# Editing a minibinder against the methyltransferase RsmD

The target was the 16S rRNA (guanine(966)-N(2))-methyltransferase RsmD from Candidatus Edwardsbacteria.

Target sequence: MPVKIISGEFRGRNINCPEGWDVRPTSSMARTAIFNILQQGGACRRALDLYAGSGALGIEALSRGAESVVLVEKGYGPTEVIRDNLAALKISHRAKLYPGDALEYLRNCGEQFDLILADPPYPDRCLPDILEAVERSKTLKDYGTLVIQHSLKENSPEIFGGLKRWKNKTYGKTQVSFYRYNGEE

Starting binder: NEEFEEFLEILLSFLLDEFADFLEFHGGNVSEKALAEFIEEMLDVIPQSFEEFEAMMEALEAEEEQQ

In silico complex, binder last:
């Protein structure tokens, strides 16, 4: 089943989804809500899609005005799908595909991002690990936003180190939590 | 059926929440252009959400037939 880009430069374009991926009926809703919320916060230049899958989140970020994205994906099948999607949209020069583990990428990349997006395959166990990895690696800019999609069953802490949850949205059994540094007094 | 009713409830809640957020962001001073853009976005999301629901139901049926 193809995934449709919702808004921006590539609005209405279809991209491929990896074969055998679970399709959630709330995927387009969550993607739309995420970027409508982020649009209120101003321009995003560099985005990171930590568990890219088809690349839908990262490509939507580009469509809505991000200059560049890094797409991290561990699976061979999904990385080939991402590569094909980028080529079909002719945006390979605006995207970097990192075939590897998301937490390992964070530890080693030495870069910073305005936006970090995470829709991990194990939402019940991934949220604290992602928060800790982002905090330790300093990959999120002081004014940036970390967005984590997770199970409704998983507790999303209001504060984790310097990160504060400032927004939370629910779609069925899925939540999306928005974190930023609480550096403003 | 029960799955379809649940999906419709989630979709309706999403649309109401998005509209409420849209109004709050614009402070009640909604330009005609902003409203048109919002409507166009919802008109793109709704059919895709139905397609996602249909794909999920097809996958569940295929799993049952393999059992």
């Amino acid at each position: 089943m193809p995934v449709k880009i919702i808004s921006g430069e590539f609005r209405g374009r279809n991209i491929n989804c990896p074969e055998g991926w679970d399709v959630r009926p709330t995927s387009s809703m969550a993607r739309t809500a995420i970027f409508n919320i982020l649009q209120q916060g101003g321009a995003c230049r560099r985005a990171l899609d930590l568990y890219a899958g088809s690349g839908a989140l990262g490509i939507e970020a580009l469509s809505r005005g991000a200059e560049s994205v890094v797409l991290v994906e561990k699976g061979y099948g999904p990385t080939e799908v991402i590569r094909d999607n980028l080529a079909a949209l002719k945006i390979s020069h605006r995207a970097k595909l990192y075939p590897g583990d998301a937490l390992e990428y964070l530890r080693n990349c030495g870069e910073q991002f305005d936006l970090i997006l995470a829709d991990p395959p194990y939402p019940d166990r991934c949220l604290p690990d992602i928060l800790e990895a982002v905090e330790r690696s300093k990959t999120l800019k002081d004014y940036g936003t970390l967005v984590i999609q997770h199970s409704l069953k998983e507790n999303s802490p209001e504060i984790f180190g310097g990160l504060k949850r400032w927004k939370n949205k629910t779609y069925g059994k899925t939540q999306v939590s928005f974190y930023r540094y609480n550096g403003e007094e | 059926n029960e799955e379809f009713e649940e999906f419709l409830e989630i979709l309706l809640s999403f649309l109401l929440d998005e509209f409420a957020d849209f109004l709050e962001f614009h402070g009640g001073n909604v330009s005609e252009k902003a409203l048109a853009e919002f409507i166009e976005e919802m008109l793109d999301v709704i059919p895709q959400s139905f397609e996602e629901f249909e794909a999920m139901m097809e996958a569940l049926e295929a799993e049952e037939e393999q059992q």

Every structure and every verdict on binding here came from computation, not from laboratory measurement.

## E41→R and V45→A

The first mutant changed two residues on the binder's second helix. E41 lay against target I6 and T32, hydrogen-bonded to N36 and formed a salt bridge with R64. V45 nestled among target I6, S28, M29 and T32.

The pair was inferior by the score, so the starting design remained the current lead. Arginine kept the hydrogen bond but brought positive charge near target R64, while alanine reached only T32. Repulsion, lost packing or both could have been responsible.

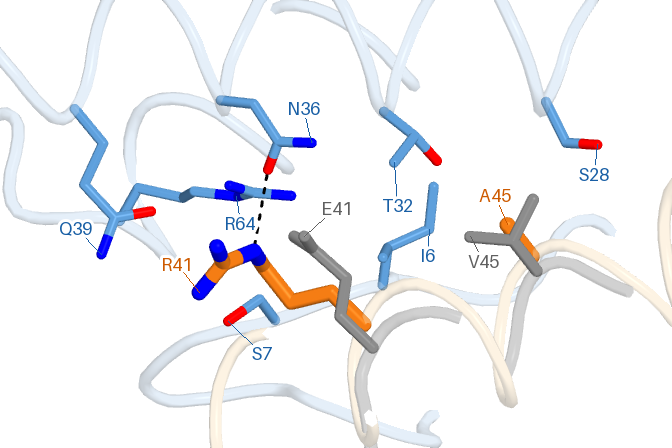
E41→R and V45→A near target I6, T32, N36 and R64, with old side chains gray, new ones orange and target residues blue. In every panel, a dashed line is a polar contact in that particular model; some don't hold up in repeat predictions, and the text doesn't count them.

## F14→L and M56→Q

F14, on the first helix, rested against target M29, T32 and Y171. M56, on the second, touched target P25.

This mutant was a much poorer predicted binder. Glutamine still met P25, but leucine kept only M29, and binder E41 and Q48 lost hydrogen bonds. The missing ring was a plausible cause, though this pair could not separate the edits.

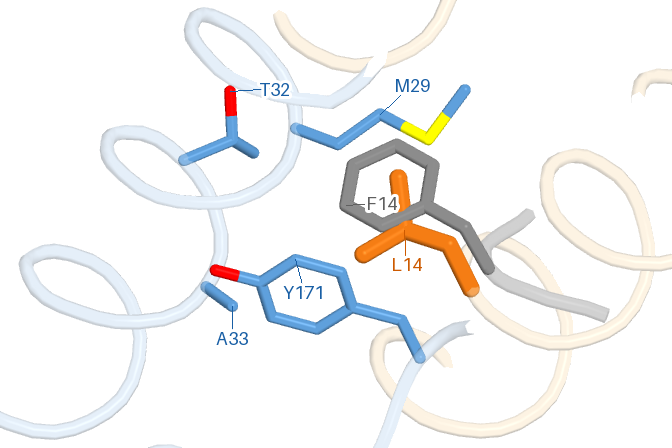
F14→L beside target M29, T32 and Y171.

## M56→W

Next, the methionine against target P25 became tryptophan.

The result was a large predicted loss, with no reliable placement of the binder. A rigid double ring may have been too bulky where flexible methionine had fitted.

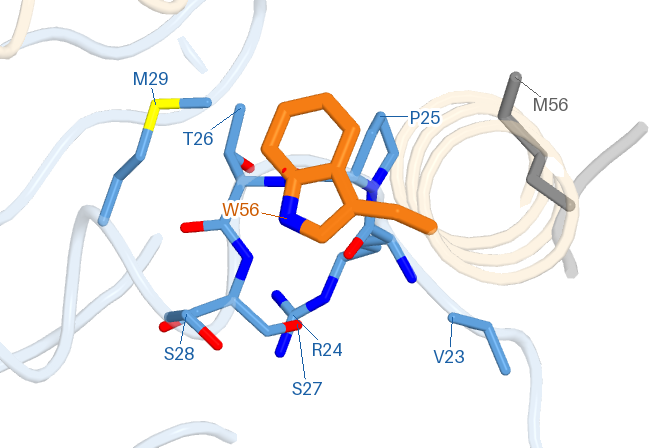
M56→W near target V23, R24 and P25, with the mutant laid onto the earlier pose.

## F14→L

Here the phenylalanine spanning target M29, T32 and Y171 became leucine on its own.

This edit was expected to reduce affinity sharply, and the binder's position became uncertain. Leucine is also hydrophobic, so the site probably needed the ring's reach and flat face. This edit could have accounted for the earlier double mutant's loss.

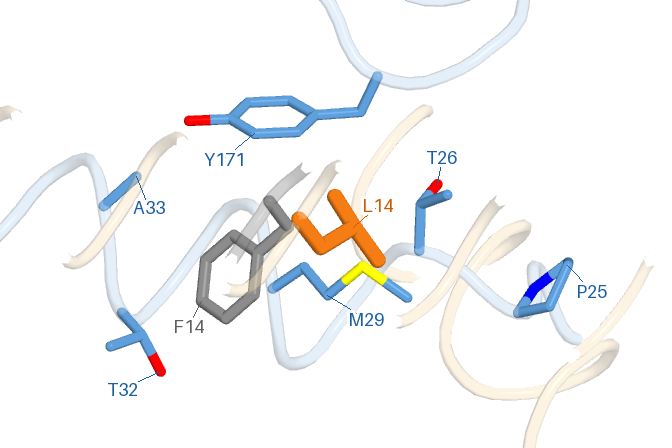
F14→L near target M29, T32 and Y171, with the mutant laid onto the earlier pose.

## S49→G and E52→D

On the second helix, S49 only grazed target P25, S28 and M29. E52 contacted target M1, P25, S27 and S28, hydrogen-bonding to S28 at both backbone and side chain.

The mutant was far inferior by the score. Aspartate touched only V23 and P25, and binder Q48 also lost its bond to S28. The shorter acid apparently fell short of the serine, although glycine may also have loosened the helix.

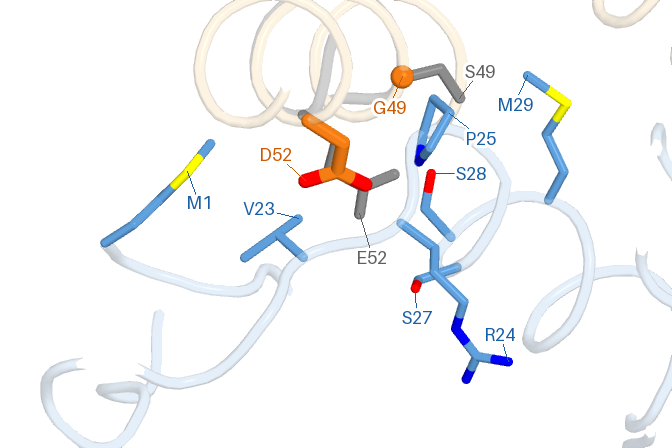
E52→D and S49→G near target P25, S27 and S28.

## A55→Y

A55, further along that helix, touched only target V23.

With tyrosine there, predicted binding was about the same, and the current lead stayed. The ring added a contact with target M1, perhaps too peripheral to matter.

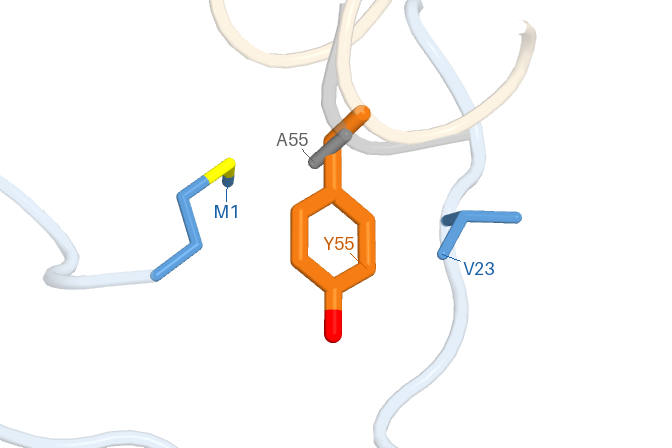
A55→Y beside target M1 and V23.

## E18→G

E18, on the first helix, lay against target A33, hydrogen-bonded to N36 and paired with the charge of K169.

A large predicted loss followed. Only a backbone hydrogen bond to N36 remained, and distant binder residues E52 and F53 lost contacts too. Glycine removed the side chain's interactions and may have destabilized the helix.

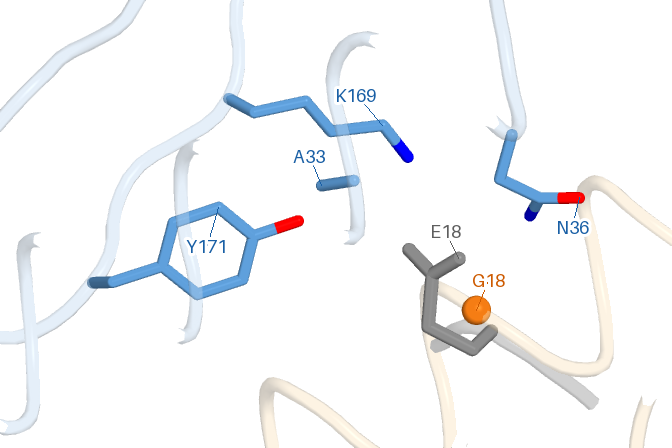
E18→G near target A33, N36 and K169.

## I10→V

I10, on the first helix, sat against target M29 and G172.

The score hardly distinguished this mutant from the current lead, and the edit was not kept. Valine retained both contacts and added target Y171, suggesting that a smaller branched residue sufficed.

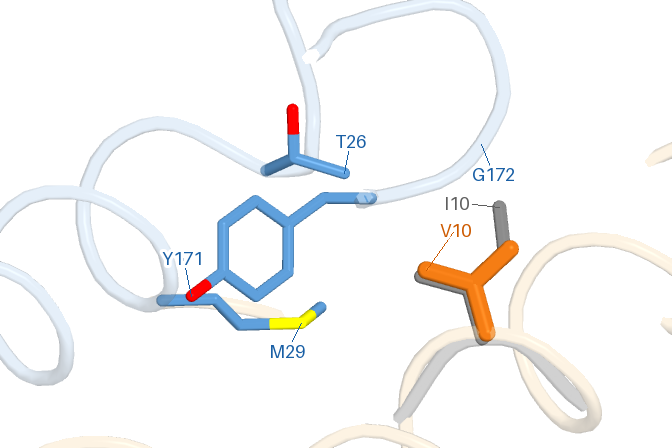
I10→V beside target M29, Y171 and G172.

## L11→N and Q48→S

L11, on the first helix, leaned on target M29. Q48, on the second, contacted target K4 and S28 and hydrogen-bonded to the latter.

Together the edits made a much poorer predicted binder. Asparagine still touched M29, while serine scarcely reached K4 or S28. Either a polar group beside the methionine or the lost hydrogen bond might have been costly.

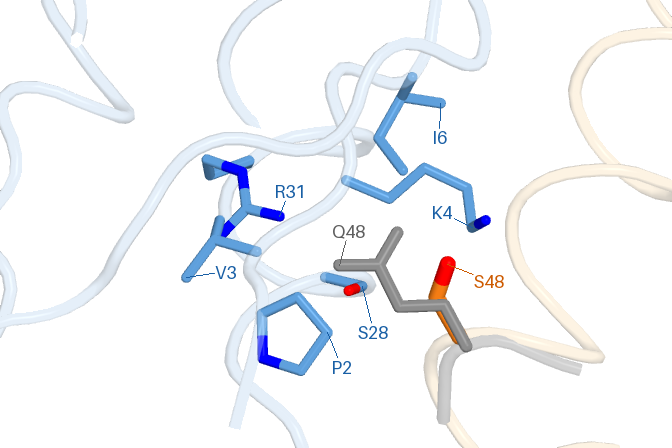
Q48→S near target K4 and S28.

## F25→Y and V45→A

F25, on the first helix, lay against target Q40, and V45 occupied its niche among target I6, S28, M29 and T32.

This combination was expected to reduce affinity. Tyrosine preserved the Q40 contact, but alanine merely brushed S28 and T32. Both mutants carrying V45→A had now lost ground, hinting that valine's bulk mattered, though that edit was never tested alone.

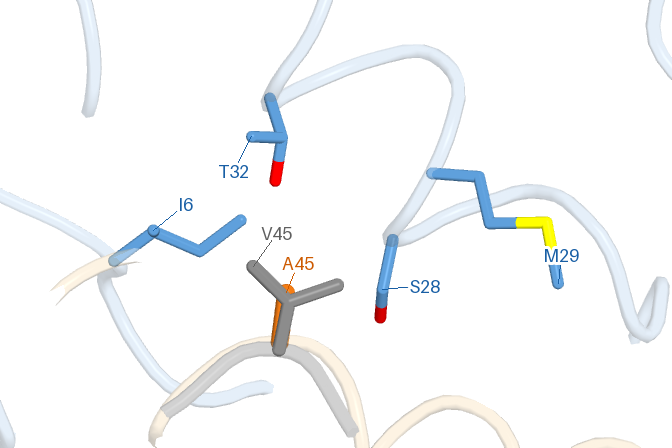
V45→A among target I6, S28, M29 and T32.

## D21→L and E41→Q

D21, on the first helix, formed a salt bridge with target K169. E41 contacted target I6 and T32, hydrogen-bonded to N36 and paired with R64.

This was a predicted gain, and the mutant became the current lead. Leucine settled against target N36 and I37. Glutamine gave up the R64 salt bridge but kept the other contacts. Meanwhile, binder D17 took over the pairing with K169, and binder D44 paired with target K4. New nonpolar packing with little net sacrifice may explain the gain, but neither edit could be credited alone.

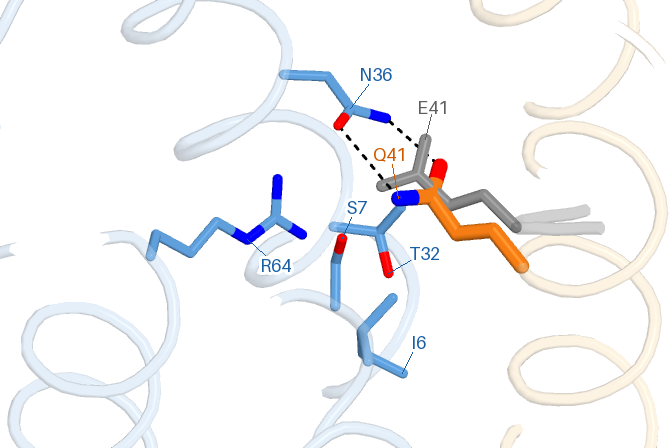
E41→Q near target I6, T32, N36 and R64.

## F4→L

With D21→L and E41→Q carried forward, the next edit fell on F4, early in the first helix and without consistent target contact.

Predicted binding was essentially unchanged, so the edit was dropped. Leucine likewise stayed clear of the target.

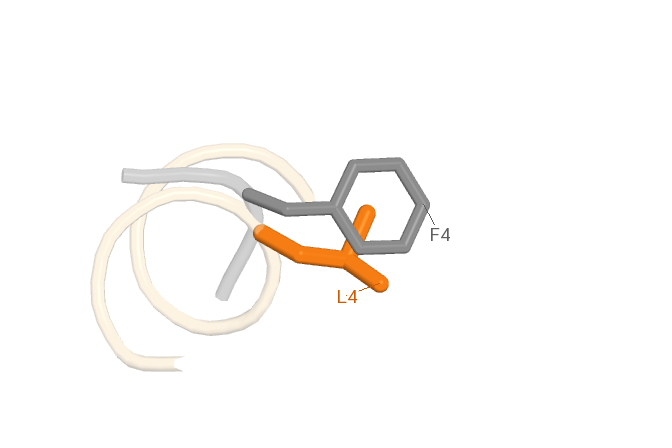
F4→L, with no target residue close enough to draw.

## I10→T

In the current lead, I10 touched target M29, Y171 and G172.

Threonine came out about level by the score and was not adopted. It held M29 and Y171 while losing G172. Like valine, it branches near the backbone, and that shape may have been enough.

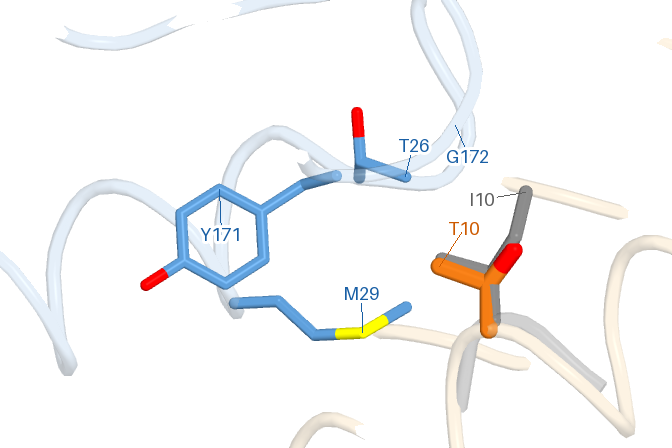
I10→T near target M29, Y171 and G172.

## E40→H and V45→K

E40, on the second helix, formed a salt bridge with target R11, while V45 sat against target I6, S28, M29 and T32.

The predicted loss was large, and no dependable binding arrangement emerged. Lysine probably suited valine's snug, largely nonpolar site badly, though replacing the acid facing R11 could also have contributed.

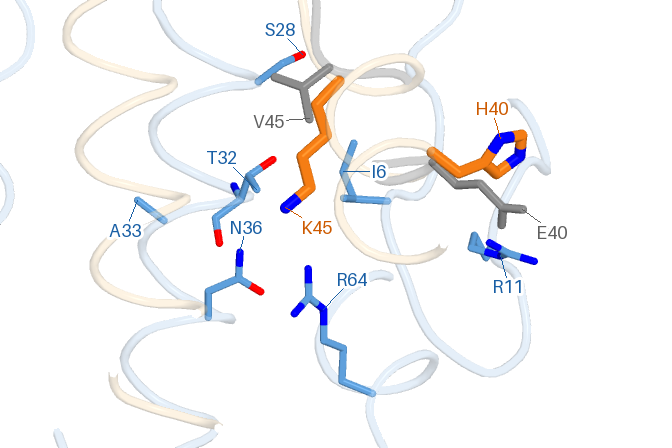
V45→K and E40→H near target I6, R11 and T32, with the mutant laid onto the earlier pose.

## E24→T and Q48→W

E24, on the first helix, had no regular target partner. Q48 contacted target V3, K4 and S28, hydrogen-bonding to S28 and the backbone of K4.

This mutant was far inferior by the score. The binder shifted, tryptophan found no lasting contact, and threonine only skimmed target Q40. Losing glutamine's hydrogen bonds seemed the likelier cause, although it was not isolated.

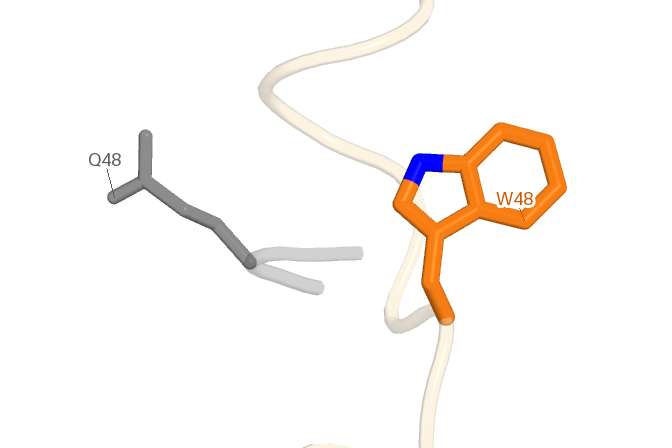
Q48→W, with the old binder laid onto the new pose and no target residue close enough to draw.

## Q41→F

Q41 lay against target I6 and T32 and hydrogen-bonded to N36.

Phenylalanine was expected to reduce affinity greatly. It touched target I6, S7, T32 and N36 but could not form the hydrogen bond, and binder E40 lost its salt bridge with target R11. The wider contact apparently did not compensate for those polar links.

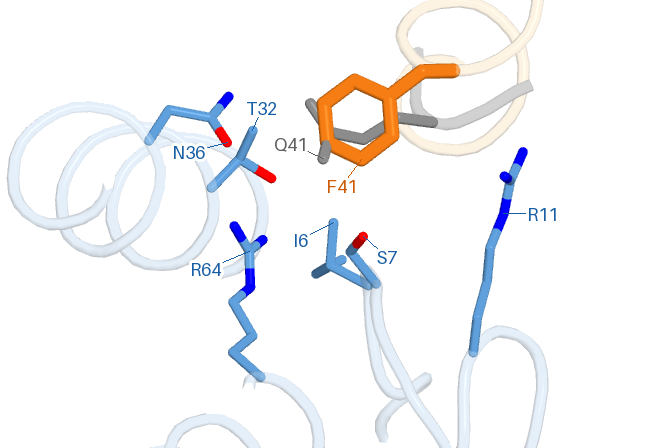
Q41→F among target I6, S7, T32 and N36.

## E52→L

In the current lead, E52 contacted target M1, V23, P25, S27 and S28, with hydrogen bonds to both serines' backbones and to the S28 side chain.

Leucine made a poorer predicted binder. It lay against target M1, V23, R24 and P25 without those bonds, and binder Q48 again lost its bond to S28. Together with the aspartate mutant, this suggested that the site needed both polarity and reach.

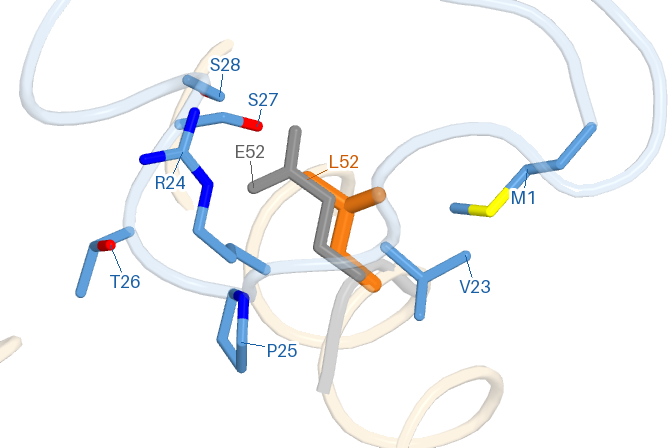
E52→L near target P25, S27 and S28.

## P47→A

P47 sat within the second helix and had no persistent contact with the target.

Alanine was superior by the score, and this mutant became the current lead. It made no steady contact either, so contacts did not explain the gain. Proline lacks the backbone NH that helices use for hydrogen bonding, and replacing it may have steadied the helix carrying V45, Q48 and E52.

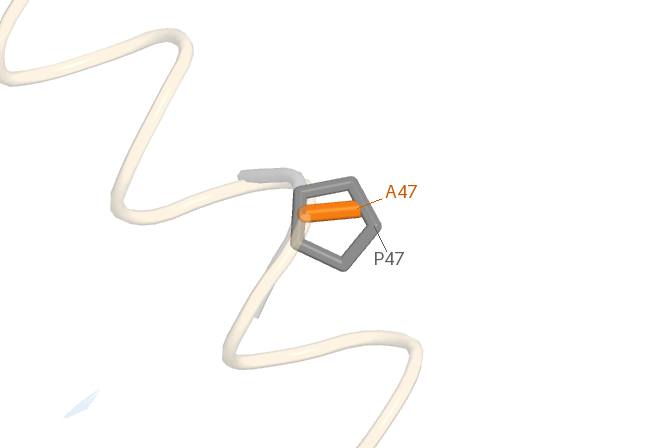
P47→A, with no target residue close enough to draw.

## The resulting design

The best design overall carried D21→L, E41→Q and P47→A. It was a far better predicted binder than the start, with a confidently modelled interface.

Final binder: NEEFEEFLEILLSFLLDEFALFLEFHGGNVSEKALAEFIEQMLDVIAQSFEEFEAMMEALEAEEEQQ

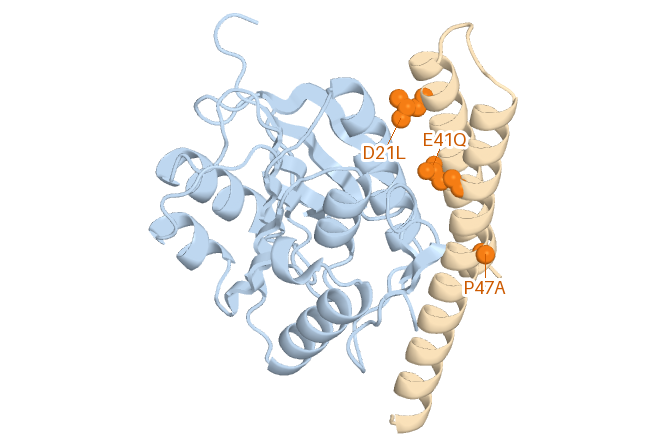
The final complex, with the target pale blue, the binder pale orange and side chains that differ from the start as orange spheres.

## What the predictions favored

The predictions favored nonpolar cover around target M29 and T32, supplied by the binder's aromatic F14 and compact V45, with F7, I10 and L11 alongside. Around that core, they favored long polar side chains: binder E18 and Q41 bonding to target N36, Q48 to K4 and S28, and E52 to S27 and S28. Binder L21 against target I37 was favored in combination with Q41, as was alanine over proline at binder position 47.

Binder positions 4, 10 and 55 tolerated the replacements tried. The clearest things to avoid were leucine at 14 or 52, glycine at 18, phenylalanine at 41 and tryptophan at 56. Paired edits also cautioned, less firmly, against shrinking or charging V45, replacing Q48, shortening E52 or placing positive charge beside target R64.